Fitting a minibinder to the strand edges of a Gnk2-homologous domain

The chemical problem at this site is to satisfy exposed backbone and a mixed set of side chains at once. The target, a Gnk2-homologous domain-containing protein from the beech family (Fagaceae), offers strand edges that take hydrogen bonds, flanked by aromatic, aliphatic and charged groups. A 65-residue minibinder must cover the nonpolar patches without leaving polar groups buried and unpaired.

Target sequence: MGDLSYKTPPSGFSFSSVGVKQYQTYGLALCRADVTDIDCGACVIEASSKIRKYCPNNKGAITWYENSQVKYSPSNFFGQIDKQNVIYAWSNQNVSDPTSFNPKVRKLLKELANQASENPKMYMTGTLKLDESRNLYGLVQCTRDLSGIDCNKCLHDAIKRQSDCCDGKQGGRVMTGSCNFRYDISTFFHA

Starting binder: MRVDIELRDGSGVRLEVPDDSRVRIPLPEDALRADDLVVIYTDEPAPVRISRRDLVRSRRVRRRR

The two are predicted to dock like this:
Amino acid sequence: MGDLSYKTPPSGFSFSSVGVKQYQTYGLALCRADVTDIDCGACVIEASSKIRKYCPNNKGAITWYENSQVKYSPSNFFGQIDKQNVIYAWSNQNVSDPTSFNPKVRKLLKELANQASENPKMYMTGTLKLDESRNLYGLVQCTRDLSGIDCNKCLHDAIKRQSDCCDGKQGGRVMTGSCNFRYDISTFFHA
Amino acid sequence: MRVDIELRDGSGVRLEVPDDSRVRIPLPEDALRADDLVVIYTDEPAPVRISRRDLVRSRRVRRRR
């Protein structure tokens, strides 16, 4: 697990395995593509430290930070969509017209999901104009062990879950072990 | 297993994870950044830990059946 902290910052993603046979551990780390190498390394180091602190006897764990995620398991999960682990987060502020707003969120995120699944970095950000003074900002990302087809499926499935947590909220996030999205009416990413 | 967390400011977090997972949500002193979302799964039984300053309500919903 320690080698992920050094391997991840250059590209924002790495995966590796350690051990032999029944003692094999598979791990992966993903940083948000718009963070610096320094911030990525710091996030992965901290995530690994928290795993050791809270899960000293566990064979597998996953952490989600704002700028990084780390997952490890005794089973080889590389290239497979994580359908078991999901975290949702939503902001405290509602929009005034959710019936008009919610379809715009899904439209932006679906467009970004299609673009990201064809991008070698499996990452895309975008903006949709809500009116003359307001924009909607979106970000989608997949772990790069996935195929483009599986990245697309993971993101579209995650977008379907928006109605379970986040309809009418000014900001929302869905994060699985394999892909994530975020939207907000305030900017949260850097170009 | 589902864990629903509501914060004082009306924001919230929900986790859907395997039933045998142990979920840890950081106390304020454990968080690196104000907006960090830290969820650590384990395969050992343990209570969910939640920051008392940010918590309005926590409910663990089991989906075994």

At the start, the binder's second strand pairs with target Val86, Tyr88 and Trp90, and its fourth with target Trp64 and Tyr65. Every replacement is made in the binder, and each variant is compared with its parent, the best design so far. All structures and outcomes here are computed, and none is a laboratory measurement.

If the parent acquires P18A, which way does predicted binding move?

Prediction: Downward, most likely. Binder Pro18 sits in a loop just past the second strand and rests on target Gln84. With alanine, no reliable pose emerges. The ring may matter both as a packing surface and as a restraint on the backbone.

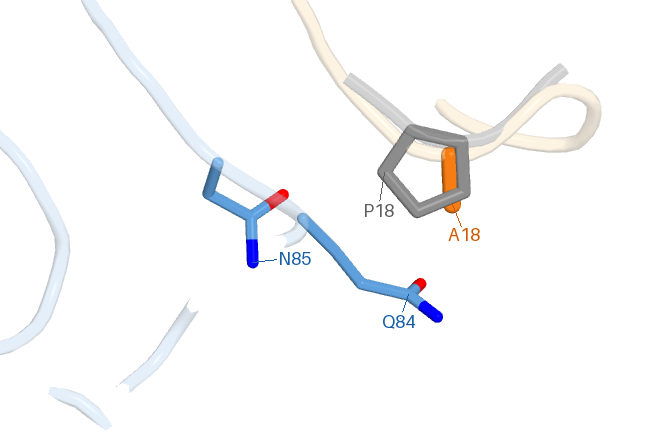
P18A near target Gln84 and Asn85, with the old side chain gray, the new one orange and target residues blue. In every panel, a dashed line is a polar contact in that particular model; the text goes by what most predictions agree on, which may be fewer bonds.

In which direction does P18N shift the expected affinity?

Prediction: Downward; affinity likely drops. The pose is again uncertain. Asparagine offers hydrogen bonds near target Gln84 but does no better at rescuing it than alanine, which suggests that proline's shape is what counts.

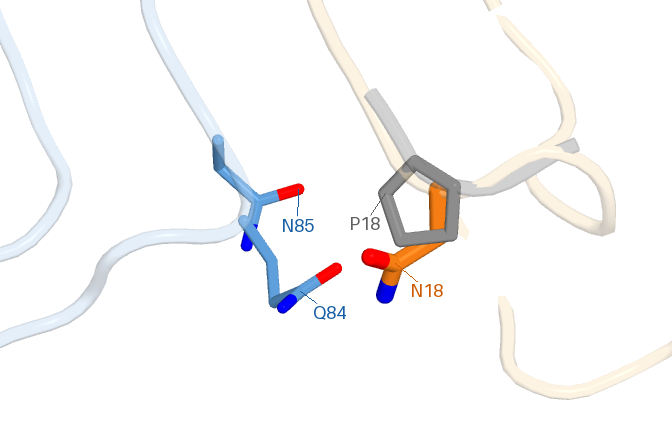
P18N beside target Gln84 and Asn85.

Is the variant with D9R and S11L predicted to bind better than the parent, worse or the same?

Prediction: Worse. Binder Asp9, in a loop, makes a backbone hydrogen bond to target Asn92, while binder Ser11 lies against target Ser91 and Asn92. The variant finds no convincing placement. Bulkier side chains may crowd this polar corner, though neither replacement can be blamed individually.

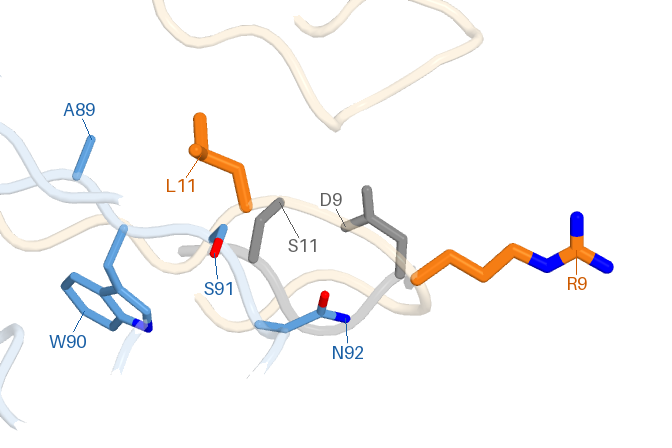
D9R and S11L with target Ala89, Trp90, Ser91 and Asn92.

Suppose the parent takes G10A. Where does modelled binding go?

Prediction: Probably down. Binder Gly10, at the start of the second strand, only grazes target Trp90, Ser91 and Asn92, yet adding a methyl group leaves the pose in doubt. This position may need backbone angles that glycine adopts more easily.

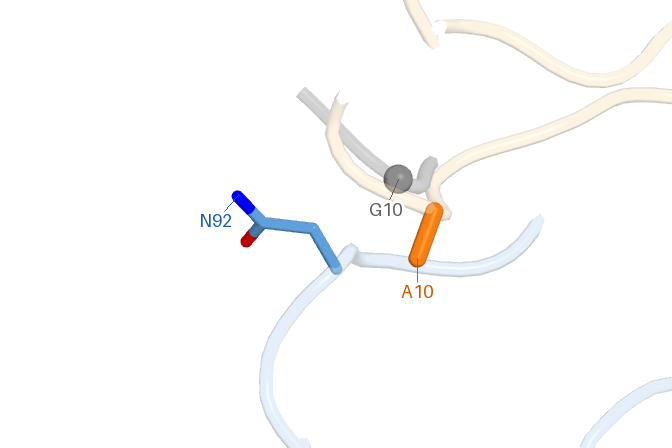
G10A near target Asn92.

Which way should E16Y move the computed affinity?

Prediction: It likely falls. Binder Glu16, on the second strand, pairs its backbone with target Val86, lies against target Tyr88 and forms a salt bridge with target Arg161. Tyrosine yields no trustworthy pose, plausibly because a neutral ring cannot supply that charge pairing.

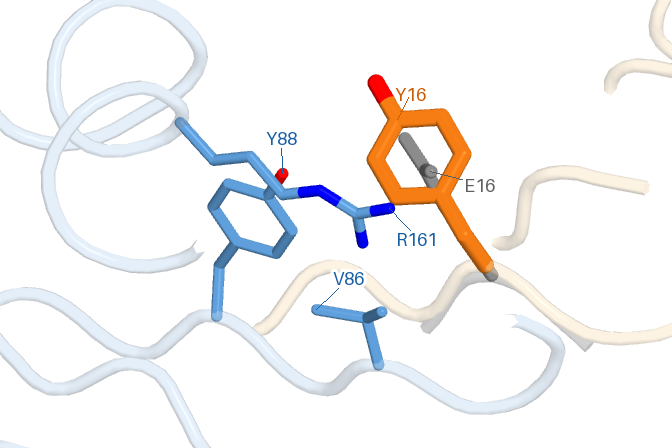
E16Y with target Val86, Tyr88 and Arg161.

Is L32N expected to be better, worse or the same for binding?

Prediction: About the same. Binder Leu32, in a loop, touches target Glu46 and Tyr65, whereas asparagine holds no lasting contact. Binder Pro26 meanwhile settles on target Tyr54, which may offset the loss. The parent stays.

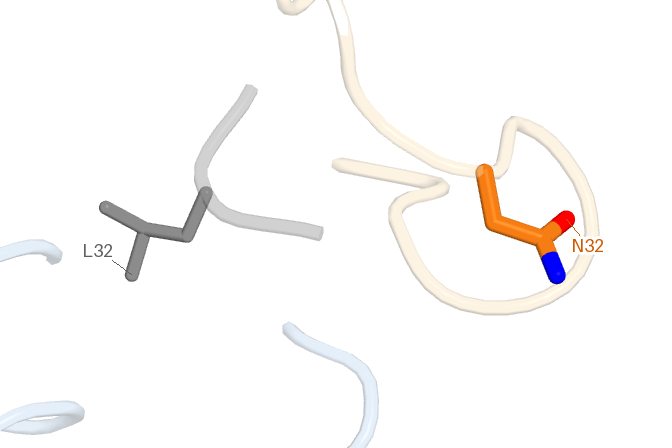
L32N, with the old binder overlaid on the new pose and no target residue near enough to draw.

If R22K enters the parent, what happens to predicted binding?

Prediction: Probably nothing; it stays flat. Binder Arg22, on the third strand, merely brushes target Tyr54, and lysine makes no persistent contact. Binder Arg24 gains a hydrogen bond to the backbone of that tyrosine, but the charge-preserving swap brings no clear benefit and is not kept.

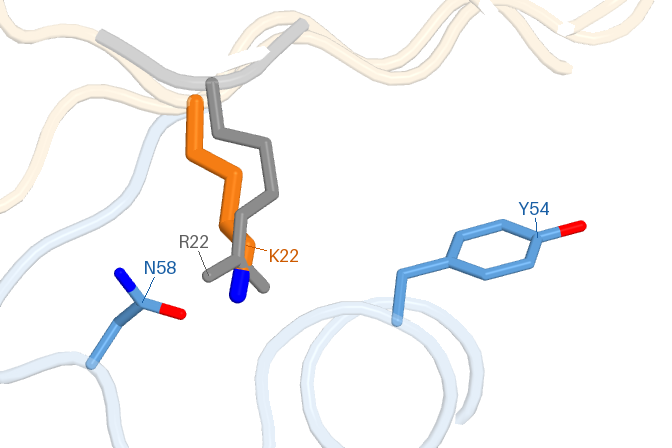
R22K near target Tyr54 and Asn58.

In which direction does I40T shift the expected affinity?

Prediction: Upward; affinity likely rises. Binder Ile40, on the fourth strand, contacts target Tyr54, Cys55 and Thr63. Threonine keeps target Cys55 and meets target Ala61 instead of the others. The pose shifts as well: binder Leu32 reaches target Ala89, Trp90 and Ser91, while binder Val38, Val39 and Tyr41 each give up some packing. A smaller side chain that still suits a strand may let the binder settle differently. This variant becomes the parent.

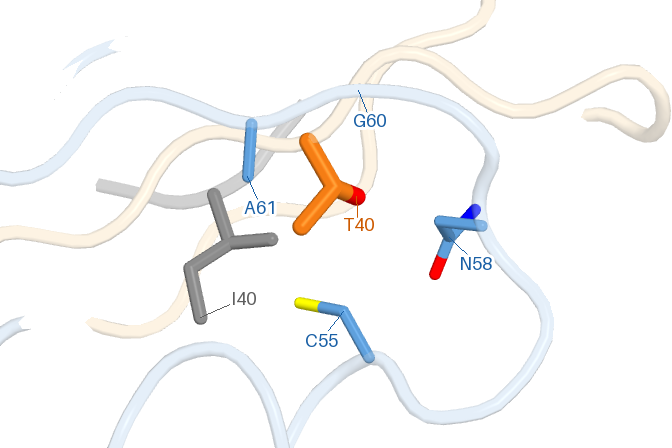
I40T with target Cys55, Asn58, Gly60 and Ala61, the old binder overlaid on the new pose.

Do G12N and D35G together make predicted binding better, worse or the same?

Prediction: Worse. On the binder's second strand, Asn12 keeps glycine's backbone bond to target Trp90 and adds packing there, but binder Asp9 and Ser11 lose their packing on target Asn92. In the binder's loop, Gly35 removes a like-charge clash with target Glu66, along with most of that contact. Either change could be responsible.

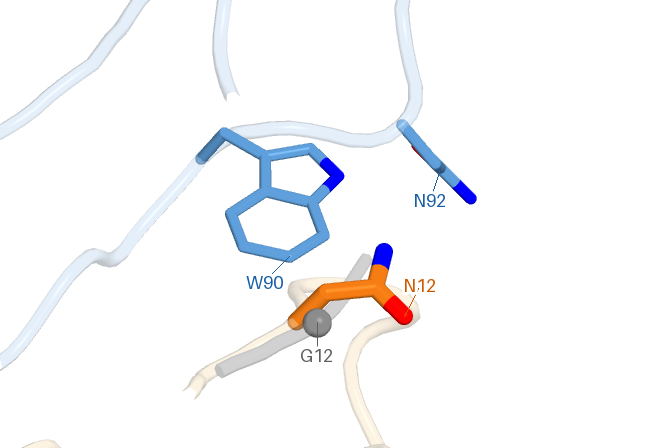
G12N beside target Trp90 and Asn92.

Suppose the parent acquires L37I. Which way does modelled binding go?

Prediction: Upward, most likely. On the binder's fourth strand, both side chains lie against target Trp64 and Ile87, with the same backbone bonds to target Thr63 and Trp64. These contacts do not explain the gain, but isoleucine's branching near the backbone favors strands and may steady this one. Elsewhere, binder Ala34 and Tyr41 gain backbone bonds to target Arg173 and Lys59, while binder Arg14 loses a bond to target Asp164. L37I is carried forward.

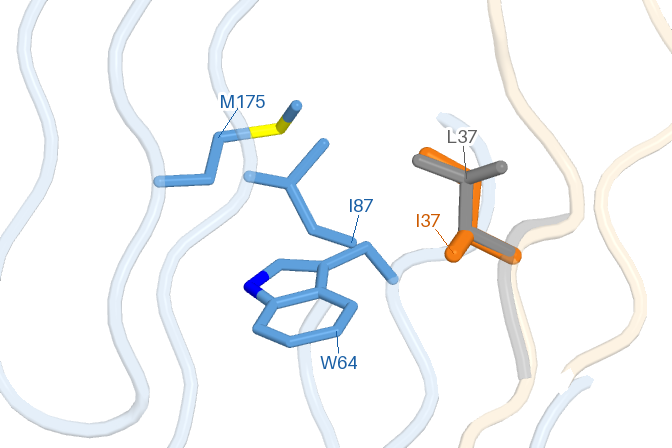
L37I with target Trp64, Ile87 and Met175.

How should V17L shift the computed affinity?

Prediction: It likely rises. Binder Val17, at the end of the second strand, hardly reaches target Gln84 and Asn85. The longer leucine packs against that asparagine, apparently closing a gap. Binder Val13 also gains contact with target Ala89, although binder Thr40 leaves target Ala61. V17L joins the parent.

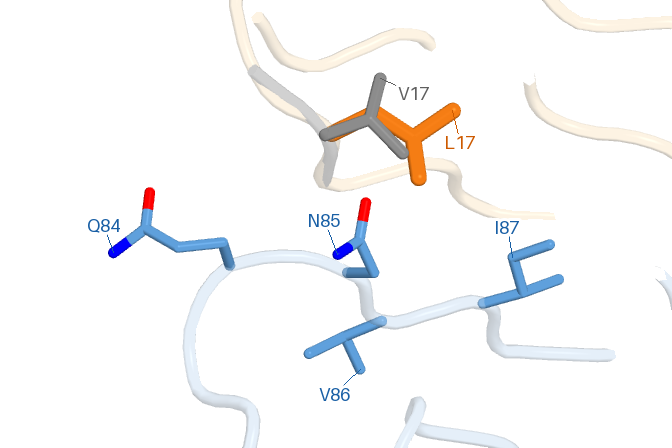
V17L with target Gln84, Asn85, Val86 and Ile87.

Is the D35P variant predicted to bind better, worse or the same?

Prediction: Much worse. Binder Asp35 now rests on target Tyr65 and hydrogen-bonds to the backbone of target Glu66. Proline does neither and only skims target Trp64 and Arg173, while binder Ala34 loses its bond to that arginine. The rigid ring probably distorts the loop leading into the fourth strand.

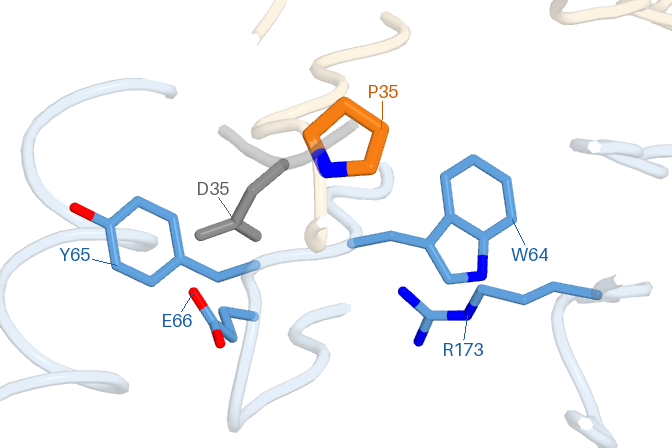
D35P with target Trp64, Tyr65, Glu66 and Arg173.

If the parent takes D35N instead, where does predicted binding move?

Prediction: Probably nowhere. Asparagine keeps the hydrogen bond to the backbone of target Glu66 and packs on that residue in place of target Tyr65. The position seems to need a small polar side chain more than a negative charge. The parent retains aspartate.

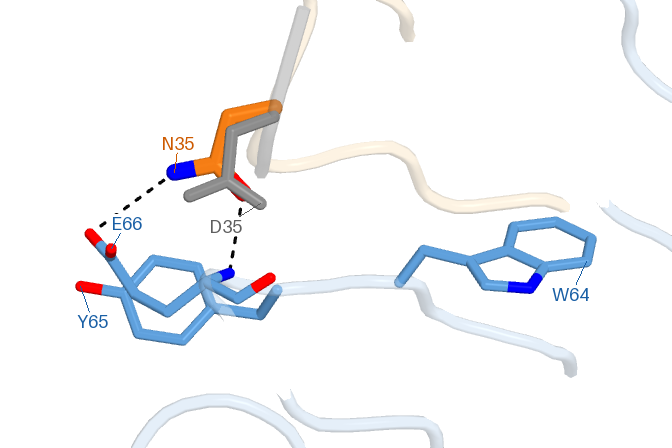
D35N with target Trp64, Tyr65 and Glu66.

In which direction do V13L and V38L together shift the expected affinity?

Prediction: Upward; affinity likely rises. On the binder's second strand, Leu13 touches target Ala89 just as valine does. On its fourth, Leu38 keeps valine's contact with target Tyr54 and extends to target Thr63. Binder Leu32 also regains target Ala89, while binder Gly10 loses a backbone bond to target Trp90. Fuller nonpolar packing is a plausible cause, but the two contributions cannot be separated. Both replacements are kept.

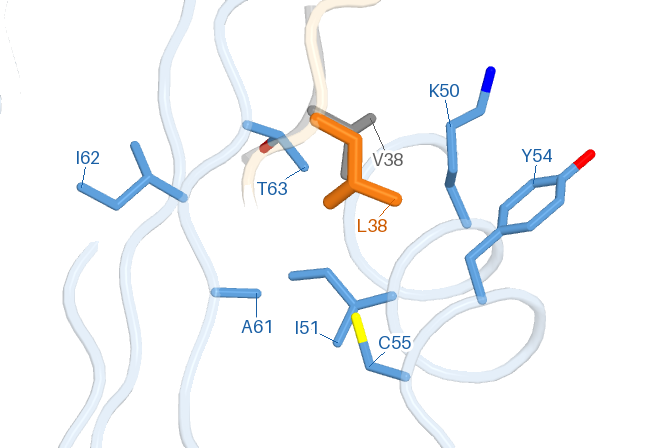
V38L among target Lys50, Ile51, Tyr54, Cys55, Ala61, Ile62 and Thr63.

Is the variant with A34N and D36Y expected to bind better, worse or the same?

Prediction: Worse. Binder Asp36, opening the fourth strand, forms a salt bridge with target Lys50, a hydrogen bond with target Tyr65 and a backbone bond with target Trp64. Tyrosine keeps only packing on target Lys50 and Tyr65. In the binder's loop, position 34 trades a faint touch on target Arg173 for one on target Glu66, and Asp35 loses its hold. This variant alone cannot divide the blame.

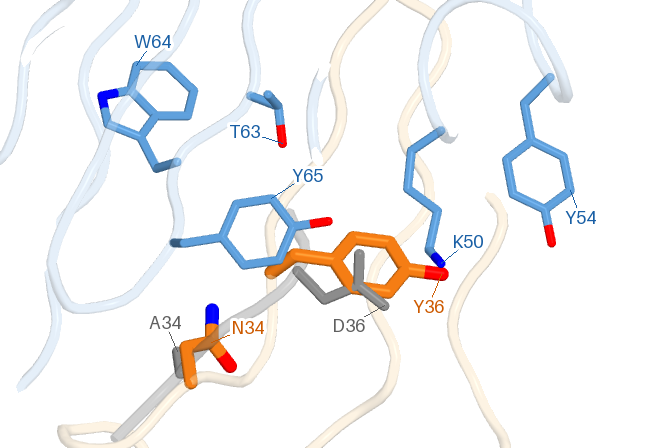
A34N and D36Y with target Lys50, Tyr54, Thr63, Trp64 and Tyr65.

Suppose the parent acquires only A34N. Which way does modelled binding move?

Prediction: Sharply downward, most likely. Binder Asn34 makes no stable contact, and its neighbors rearrange. Binder Leu32 loses its backbone bond to target Arg173, and binder Asp35 and Asp36 lose packing on target Tyr65 and Lys50, respectively. A new salt bridge from binder Asp35 to target Arg173 does not compensate. Alanine probably helps set the loop's shape, though the contacts leave unclear why the double variant suffers less.

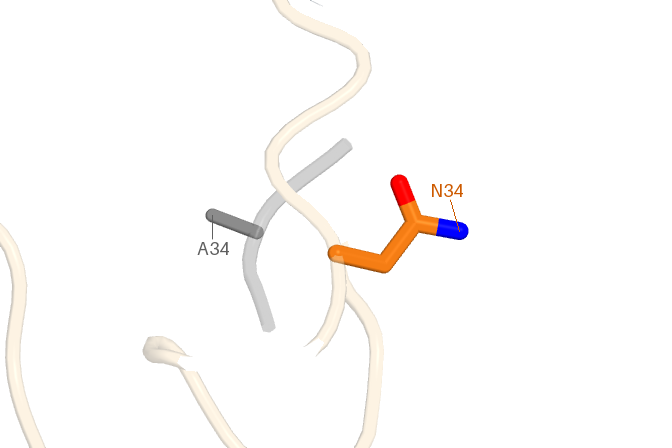
A34N, with no target residue close enough to be shown.

How does D36Y alone shift the computed affinity?

Prediction: It likely drops. Tyrosine again packs on target Lys50 and Tyr65 without aspartate's salt bridge or hydrogen bonds. Binder Asp35 loses its contacts with target Tyr65 and Glu66, and binder Arg33 comes near the like charge of target Arg182. Aromatic bulk appears to be a poor substitute for a well-paired carboxylate.

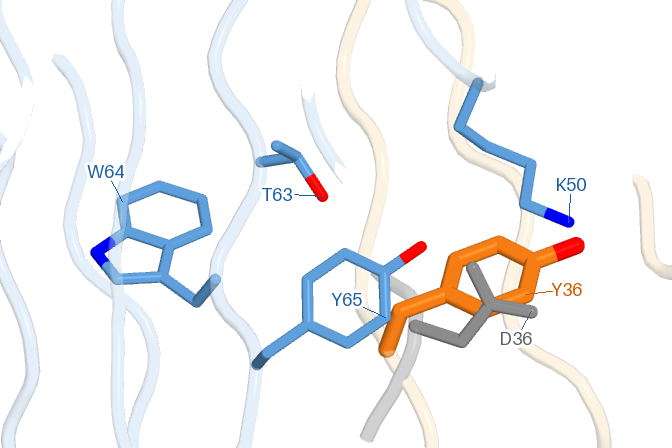
D36Y with target Lys50, Thr63, Trp64 and Tyr65.

With Leu13 and Leu38 now in the parent, is D35P predicted to be better, worse or the same?

Prediction: Worse, though by less than before. Binder Pro35 manages a backbone bond with target Glu66 but leaves target Tyr65, and binder Asp36 loses both its packing on target Lys50 and its backbone bond with target Trp64. In both parents, proline seems to disturb its neighbors.

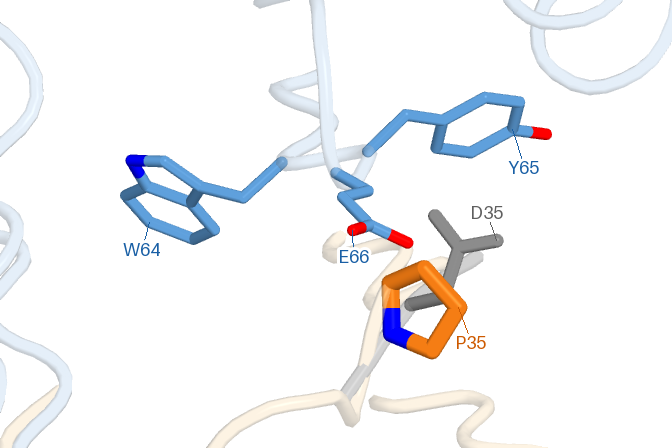
D35P beside target Trp64, Tyr65 and Glu66.

The best design overall carries V13L, V17L, L37I, V38L and I40T. It is predicted to bind far better than the start, with a confidently modelled interface.

Final binder: MRVDIELRDGSGLRLELPDDSRVRIPLPEDALRADDILVTYTDEPAPVRISRRDLVRSRRVRRRR

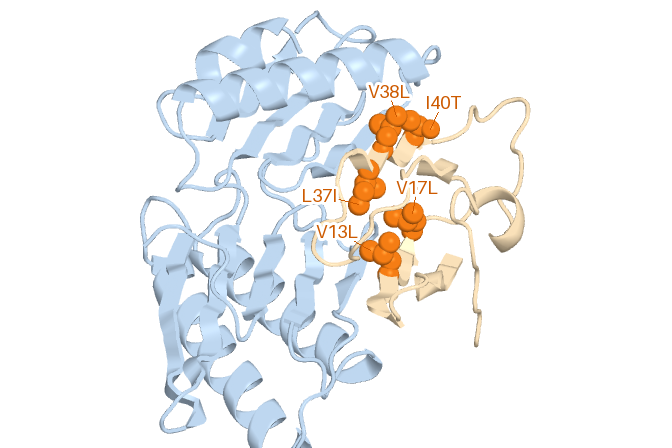
The whole final complex, with the target pale blue, the binder pale orange and the side chains that differ from the start as orange spheres.

For this target, the predictions favor two paired strands: binder Gly12, Arg14 and Glu16 along target Trp90, Tyr88 and Val86, and binder Asp36, Ile37 and Val39 along target Trp64 and Ile62. Around them, they favor aliphatic packing, with isoleucine at binder position 37 against target Trp64 and Ile87, leucine at 17 against target Asn85, and leucines at 13 and 38, tested only together. Position 40 does better with the smaller threonine beside target Cys55. Binder Leu32 ends up against target Ala89 to Ser91 and Gly171 to Arg173, but is untested in that setting.

The predictions also favor carboxylates at binder positions 16 and 36, facing target Arg161 and Lys50, and aspartate or asparagine at 35. They favor keeping binder Gly10, Pro18 and Ala34, which probably shape the backbone despite their modest contacts. The changes to avoid are tyrosine in place of either salt-bridging acid, proline at 35, asparagine at 34, and added bulk at 9 and 11 together.